A surface that mixes arginines, an aspartate, exposed backbone and an aromatic ring poses an awkward chemical problem. A binder has to cover the oily parts while compensating each polar group for the water it displaces. The site here was such a surface, on an insect (Pterygota) dihydrofolate reductase, and the binder was a nanobody.

Target sequence: MSQVKLNLIAAACDNMGIGVNGALPWRLKKEMAYFTTMTSKVSEPTKVNAVIMGRRTWDCIPDKYRPLQDRVNIVLTHNVDSVKENVPEGVMVFPGLDEAIKYIEGREDIESTWVIGGSSIYRAAMTHPNCGKIYLTEIQKSFDCDTFFPNIDKQQFHLVDEEQIPGEKQVEGNISYYFRVYKKL

Starting nanobody: EVQLVESGGGLVQAGGSLRLSCAASGFSKKIDIMYWYRQAPGKEREWVAAIDITLDTYYADSVKGRFTISRDNSKNTVYLQMNSLKPEDTAVYYCNVRVDDYDDEPERYWGQGTQVTVSS

A model of the two together, with the target as the first chain:
Amino acid sequence: MSQVKLNLIAAACDNMGIGVNGALPWRLKKEMAYFTTMTSKVSEPTKVNAVIMGRRTWDCIPDKYRPLQDRVNIVLTHNVDSVKENVPEGVMVFPGLDEAIKYIEGREDIESTWVIGGSSIYRAAMTHPNCGKIYLTEIQKSFDCDTFFPNIDKQQFHLVDEEQIPGEKQVEGNISYYFRVYKKL
Amino acid sequence: EVQLVESGGGLVQAGGSLRLSCAASGFSKKIDIMYWYRQAPGKEREWVAAIDITLDTYYADSVKGRFTISRDNSKNTVYLQMNSLKPEDTAVYYCNVRVDDYDDEPERYWGQGTQVTVSS
Repeated sequence: MSQVKLNLIAAACDNMGIGVNGALPWRLKKEMAYFTTMTSKVSEPTKVNAVIMGRRTWDCIPDKYRPLQDRVNIVLTHNVDSVKENVPEGVMVFPGLDEAIKYIEGREDIESTWVIGGSSIYRAAMTHPNCGKIYLTEIQKSFDCDTFFPNIDKQQFHLVDEEQIPGEKQVEGNISYYFRVYKKL
Repeated sequence: EVQLVESGGGLVQAGGSLRLSCAASGFSKKIDIMYWYRQAPGKEREWVAAIDITLDTYYADSVKGRFTISRDNSKNTVYLQMNSLKPEDTAVYYCNVRVDDYDDEPERYWGQGTQVTVSS
């Protein structure tokens, strides 16, 4: 019954970079655990979350980690029929966000929906009427990247505190970062 | 057929300026993000700047504040305004594009490059 909200989740370094050659330029265990927790957690055991990604992001996930466990994996592609033949059973394939949202609306067991990349999918979700919150880990270091998170329009989104998300600086090795949450007005 | 044509390179004195252009043609889908890379002799190709279809811009630290990337979506053309040029900016400059995250492209699209030489 409730409208599907597209929560965006990403980790970006200085210059808004999120990846290079299909990989992360950093290795942050706590940040990866945060991603898994946020995209997987549900309020009751009969619920499940969905993750939406572009086909390029799907291809970049190592075989041993895909589909992402305990989540409904949704892959967006212009070539739905061909991609369906090459993904494991249970992975959903659609041509775009509107079709994915319609599918999610038909599933009462899907509690929350997470957009996990790449750049063009984040951009489409951020400007979509169903855009929810943006969960952005802000890494305080520059890395060479070829893939970027869209700039967040501070006239439409404002920083918020969420009780279960630490607001203080995180440190792993010589890399510091913040878990930030942005909400649309 | 897909084609990327860089232009605007040349010889310039340190502190000078150049404007590079790259026209993209032959694409059946909209180009999501356009890039500039450069390659100095004996070095690996390195990313310089990027601009997406909504005109958000991204820069490497080494050029931030000196270079400005822009694009004209109606012409599928990307530009690089290079100011305060230094000898270390000497390189062949390449444009590159990506269509989107939806489909795998069989290979990256590269132009032939344009030489920029900055003399001291």

Numbering runs sequentially along each chain rather than by an antibody convention. All structures and changes in binding described here were computed, not observed in experiments.

At the start, the nanobody's CDR1, CDR2 and framework gathered around the target's strand residues D146 and F148 and its helical R123. CDR3 reached toward the target's R55, R56 and the stretch from T77 to N79. Each mutant was made from, and compared with, the best design so far, called the incumbent.

The first mutant carried two CDR2 swaps, D to R at position 56 and Y to N at position 59. D56 had rested against the target's N151 and hydrogen-bonded to its backbone, while Y59 only grazed the target's N15. The mutant was predicted to bind far more weakly and was dropped. No reliable placement emerged for it. A long cation may have been unwelcome near the target's R123, but the two swaps could not be judged separately.

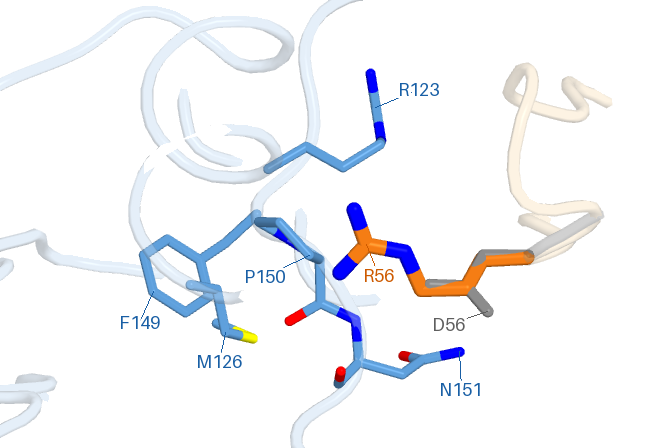
The D to R swap at position 56, laid onto the earlier design's pose near target R123, P150 and N151, with the old side chain gray, the new one orange and target residues blue. The close-ups each come from a single predicted structure, whose polar contacts are dashed; some don't hold up in repeat predictions, and the text doesn't count them.

A single swap, D to T at position 56, replaced the same partner of the target's N151. Computed binding went down, and the starting design stayed. Threonine hardly reached N151 and lost the backbone hydrogen bond, probably because its hydroxyl sits closer to the main chain than aspartate's oxygens do.

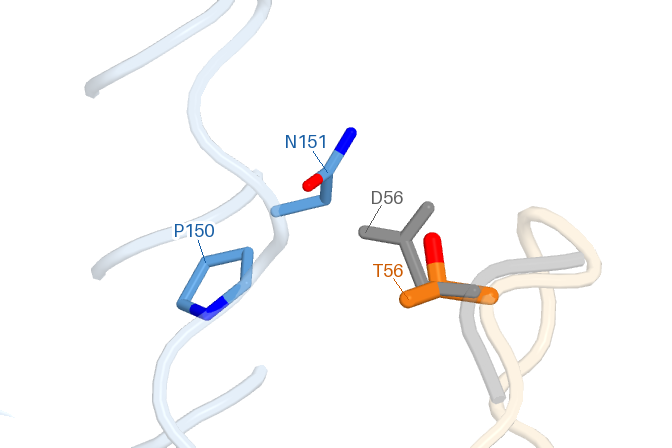
D to T at position 56, beside target P150 and N151.

In CDR3, D to G at position 103 removed a side chain that hydrogen-bonded to the target's T77 and N79 and to the backbone of H78. Computed binding was essentially unchanged, and the swap was not kept. Glycine merely brushed the target's R55 and R56. The lost bonds may have been worth little more than bonds to water.

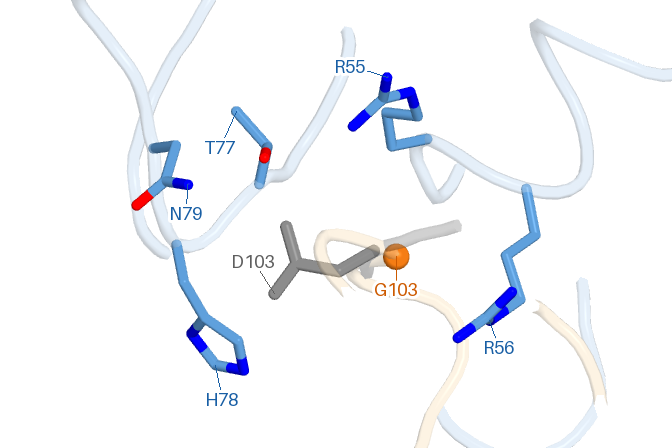
D to G at position 103, with target R55, R56, T77, H78 and N79.

Next door came Y to I at position 102. The tyrosine had lain against the target's L76, T77, H78 and I121, with its backbone bonded to T77. This mutant was predicted to bind far more tightly and became the incumbent. Isoleucine kept the contact with I121 and made a backbone-to-backbone hydrogen bond with the target's R56. The loop rearranged around it: the binder's D101 gave up its backbone bonds to target R55 and R56, while the backbone of D103 picked up R55. A smaller residue plausibly let CDR3 settle more comfortably.

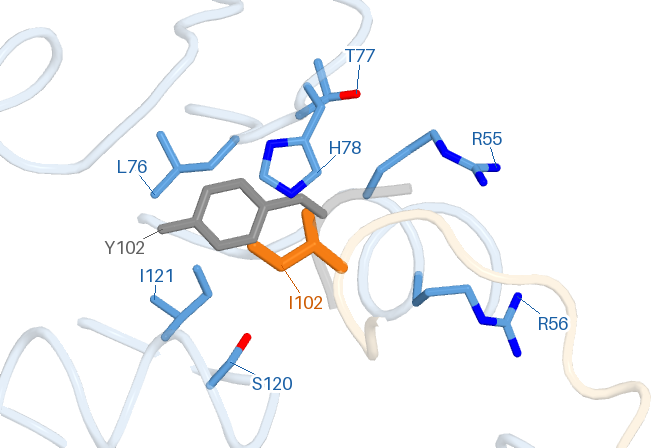
Y to I at position 102, among target R55, R56, L76, T77, H78, S120 and I121.

Y to R at position 35 altered a CDR1 residue that sat against the target's D146 and hydrogen-bonded to its backbone. Computed binding went down sharply, so the incumbent stood. Arginine preserved the hydrogen bond but lost the packing, and it formed no salt bridge with D146. The ring's close fit apparently mattered more than having an opposite charge nearby.

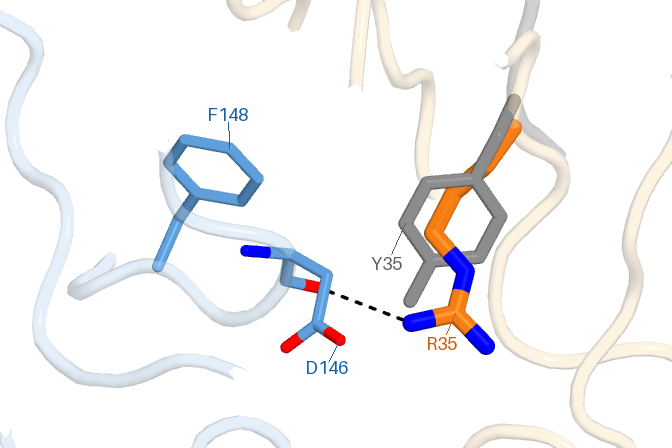
Y to R at position 35, near target D146 and F148.

D to N at position 56 exchanged the acid contacting the target's N151 for an amide of nearly the same shape. The mutant was predicted to bind better and took over as incumbent, with I102 carried along. Asparagine retained the bond to the N151 backbone and packed against both N151 and P150. Elsewhere, the binder's R98 gained a bond to the target's D146 backbone, while some CDR3 contacts lapsed. A neutral amide is cheaper to strip of water than a carboxylate, which may explain the gain.

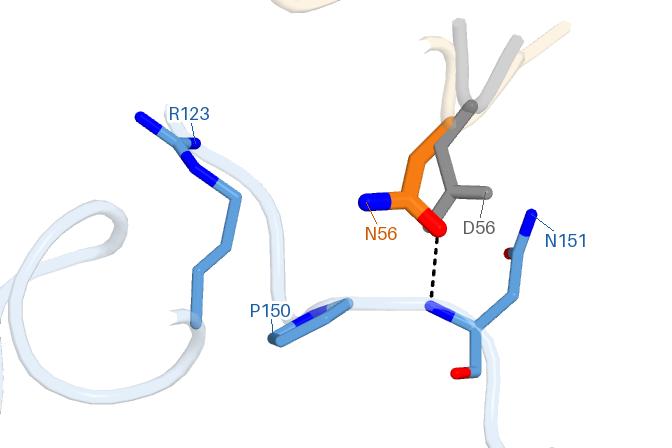
D to N at position 56, with target R123, P150 and N151.

That asparagine, with its hold on the target's P150 and N151, was then replaced in the swap N to F at position 56. The result was predicted to bind far worse and was discarded. Phenylalanine still leaned on N151 but lost P150 and could offer no side-chain hydrogen bond. Together with threonine, it suggested that this spot needed a polar group at just the right reach.

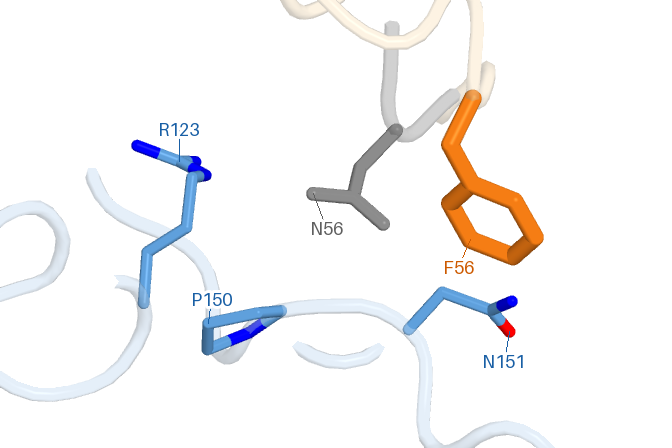
N to F at position 56, with target R123, P150 and N151.

D to R at position 32 reversed the charge of a CDR1 residue that formed a salt bridge with the target's R123. Computed binding fell steeply, and the incumbent remained. The mutant had no trustworthy pose to inspect, but turning an ion pair into two neighboring positive charges was the likely cause.

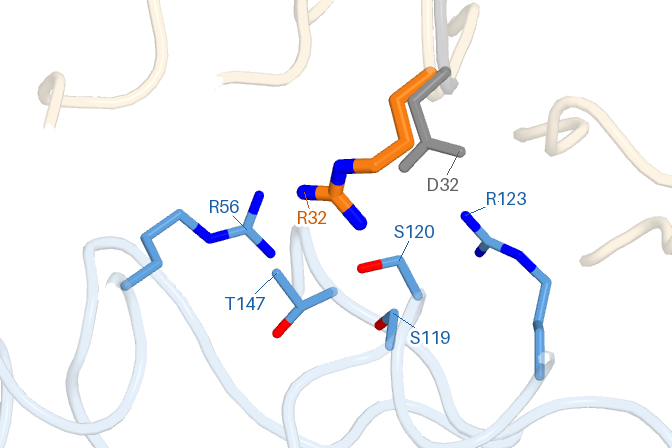
D to R at position 32, laid onto the earlier design's pose near target R56, S119, S120, R123 and T147.

Y to F at position 59 took the hydroxyl from a ring that scarcely met the target's N15. The mutant was predicted to bind about as well as the incumbent and was not adopted. Phenylalanine was equally peripheral, so the hydroxyl seemed to contribute little.

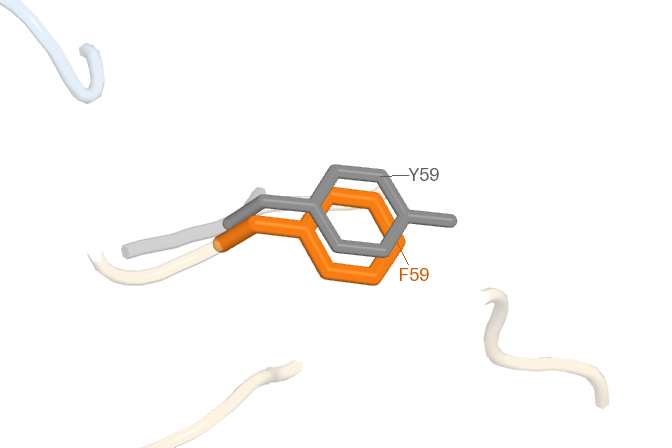
Y to F at position 59, with no target residue close enough to be drawn.

In CDR2, D to K at position 52 changed a residue that both packed against the target's R123 and formed a salt bridge with it. This mutant was predicted to bind much more weakly and was set aside. It could not be placed with confidence either. As at position 32, the likely trouble was a cation where R123 had found an acid.

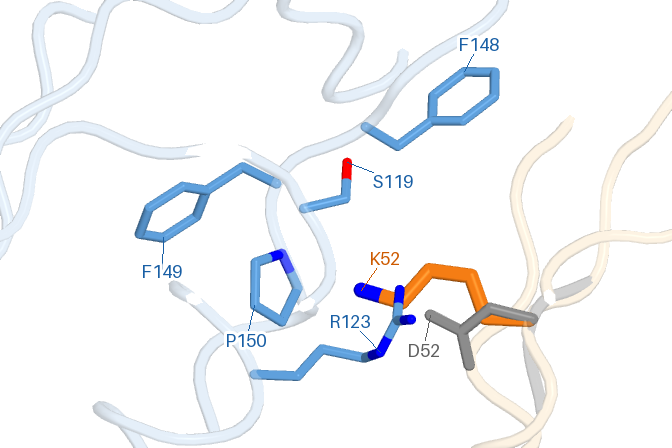
D to K at position 52, laid onto the earlier design's pose near target S119, R123, F148, F149 and P150.

Y to R at position 35 came up again, now in the incumbent carrying N56, where the tyrosine still packed on the target's D146 and bonded to its backbone. Computed binding again went down by a large margin, and tyrosine stayed. Arginine once more kept only the hydrogen bond, and the binder's W47 also lost touch with the target's N15. The repeat strengthened the inference that the ring's packing mattered.

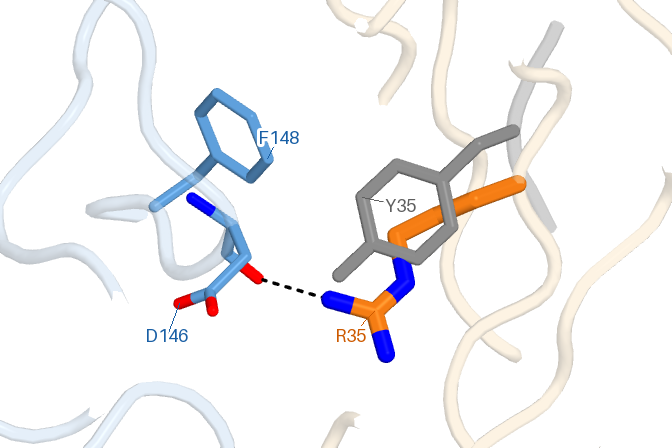
Y to R at position 35 in the design carrying N56, near target D146 and F148.

R to K at position 98 involved a CDR3 residue in a mixed setting. It held the target's D146 by a salt bridge and a backbone hydrogen bond, but also lay near the like charge of the target's R56. Computed binding barely moved, and arginine was retained. Lysine only skimmed D146 and T147, while the binder's E105 gained a salt bridge to the target's R55. Lost attraction may have been offset by reduced repulsion and the new ion pair.

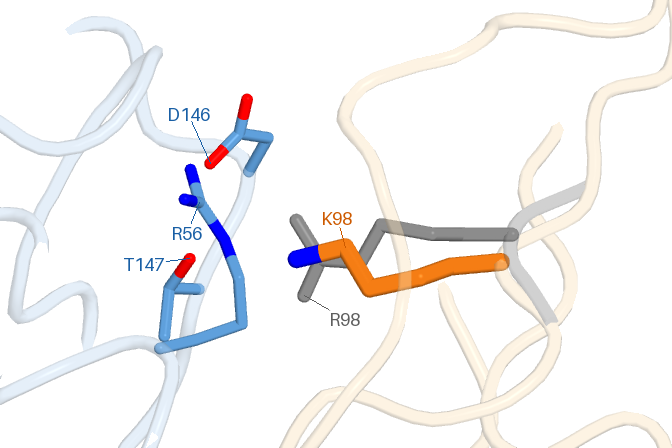
R to K at position 98, with target R56, D146 and T147.

Another mutant combined I to Y at position 33 with I to G at position 102. I33 had packed on the target's F148, and I102 by then rested against its G54, R55 and I121. The pair was predicted to bind more tightly, and this mutant became the incumbent. Y33 covered both T147 and F148 and hydrogen-bonded to S119 and the F148 backbone. G102 gave up the side-chain packing but bonded through its backbone to the target's R56. Tyrosine's blend of ring and hydroxyl looked well suited to its surroundings, and glycine may have freed the loop, but neither swap was tested alone.

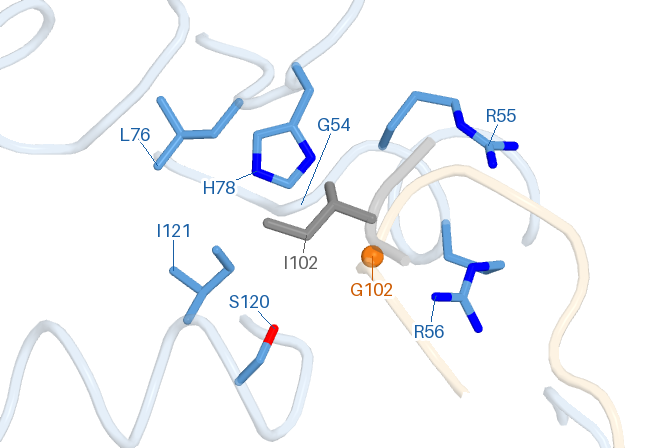
I to G at position 102, with target G54, R55, R56, L76, H78, S120 and I121.

T to S at position 57 trimmed a CDR2 residue whose backbone hydrogen-bonded to the target's N151. Computed binding held level, and threonine stayed. Serine made the same bond, as expected for a contact that did not use the side chain.

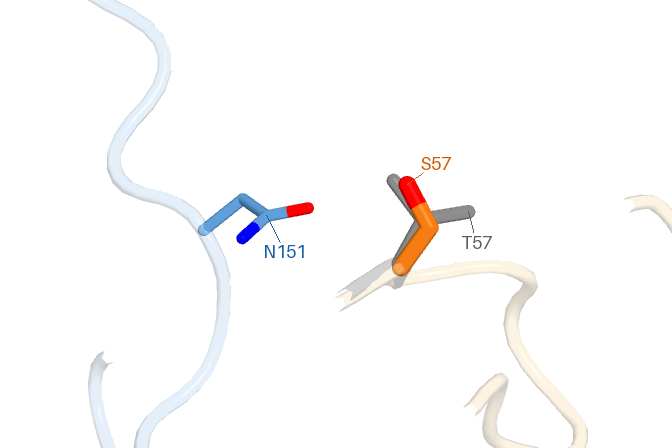
T to S at position 57, beside target N151.

Y to H at position 58 arrived together with P to K at position 106. Y58 had packed on the target's M16, F148 and F149 and bonded to the F149 backbone, while P106 lay against the target's R56. The double mutant was predicted to bind worse and was not kept. H58 still touched M16 and F148 but traded F149 for a bond to the N15 backbone. K106 found no stable partner, and the binder's D100 lost its salt bridge to R56. The smaller ring, the added positive charge or both could have been responsible.

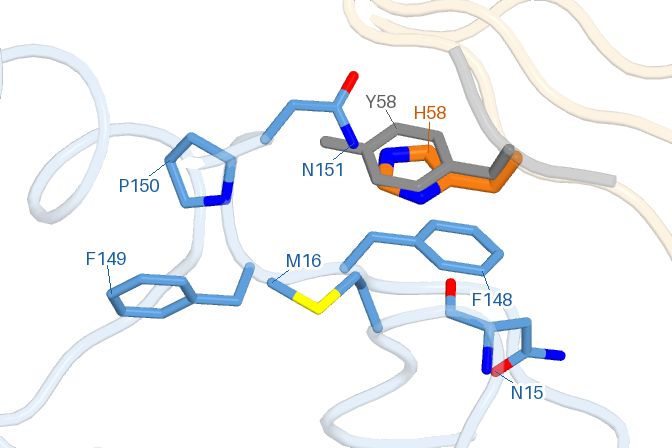
Y to H at position 58, with target N15, M16, F148, F149, P150 and N151.

D to S at position 104 removed a CDR3 charge that had only fleeting contact with the target's R55 and R56. The mutant was predicted to bind neither better nor worse, leaving the incumbent in place. Serine just grazed R56. The aspartate had probably been too loosely engaged to matter much.

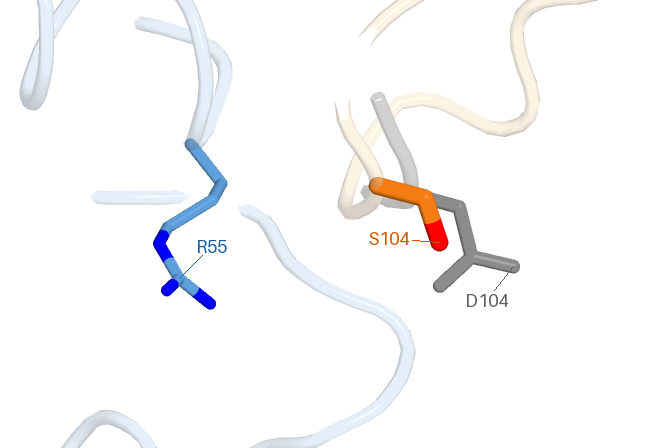
D to S at position 104, near target R55.

R to K at position 108 changed a CDR3 residue that formed a salt bridge with the target's D146. Computed binding stayed about the same, and the swap was not carried forward. Lysine kept the bridge, packed on D146 and added a hydrogen bond to the target's N21. Either cation appeared to serve.

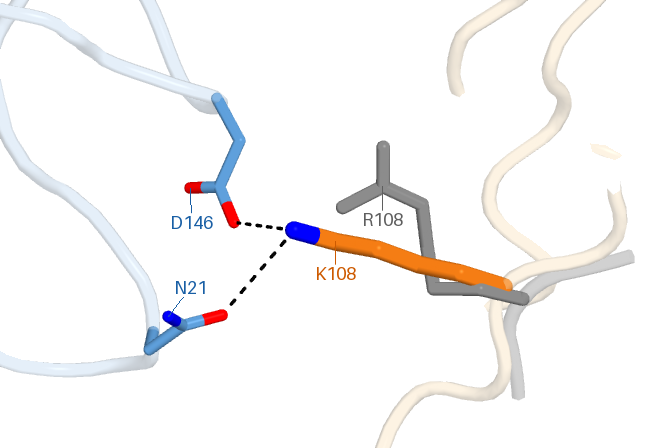
R to K at position 108, with target N21 and D146.

The best design overall was therefore the incumbent carrying Y33, N56 and G102. It was predicted to bind far more tightly than the starting nanobody, with a confidently modelled interface.

Final nanobody: EVQLVESGGGLVQAGGSLRLSCAASGFSKKIDYMYWYRQAPGKEREWVAAIDITLNTYYADSVKGRFTISRDNSKNTVYLQMNSLKPEDTAVYYCNVRVDDGDDEPERYWGQGTQVTVSS

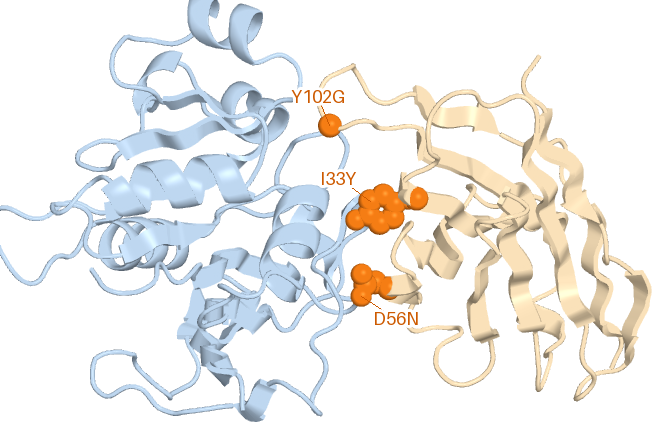
The whole final complex, with the target pale blue, the binder pale orange and the side chains that differ from the start as orange spheres.

The predictions favored a binder that covered the target's strand from D146 to F148 with rings and paired with its exposed backbone. Binder Y35 served at D146, while Y33, W47, A50 and Y58 surrounded F148, although Y33 and Y58 were varied only alongside other swaps. Acids at binder positions 32 and 52 suited the target's R123. At position 56, asparagine was the best tested partner for the target's P150 and N151. At position 102, facing the target's R55 and R56, something smaller than tyrosine was preferred: isoleucine on its own, or glycine in company with Y33.

Binder positions 57, 59, 98 and 108 tolerated conservative swaps, and positions 103 and 104 could each lose an acid with little computed effect. The predictions argued against positive charge at positions 32 and 52, arginine in place of the ring at 35, and side chains at 56 that could not hydrogen-bond to the backbone of the target's N151.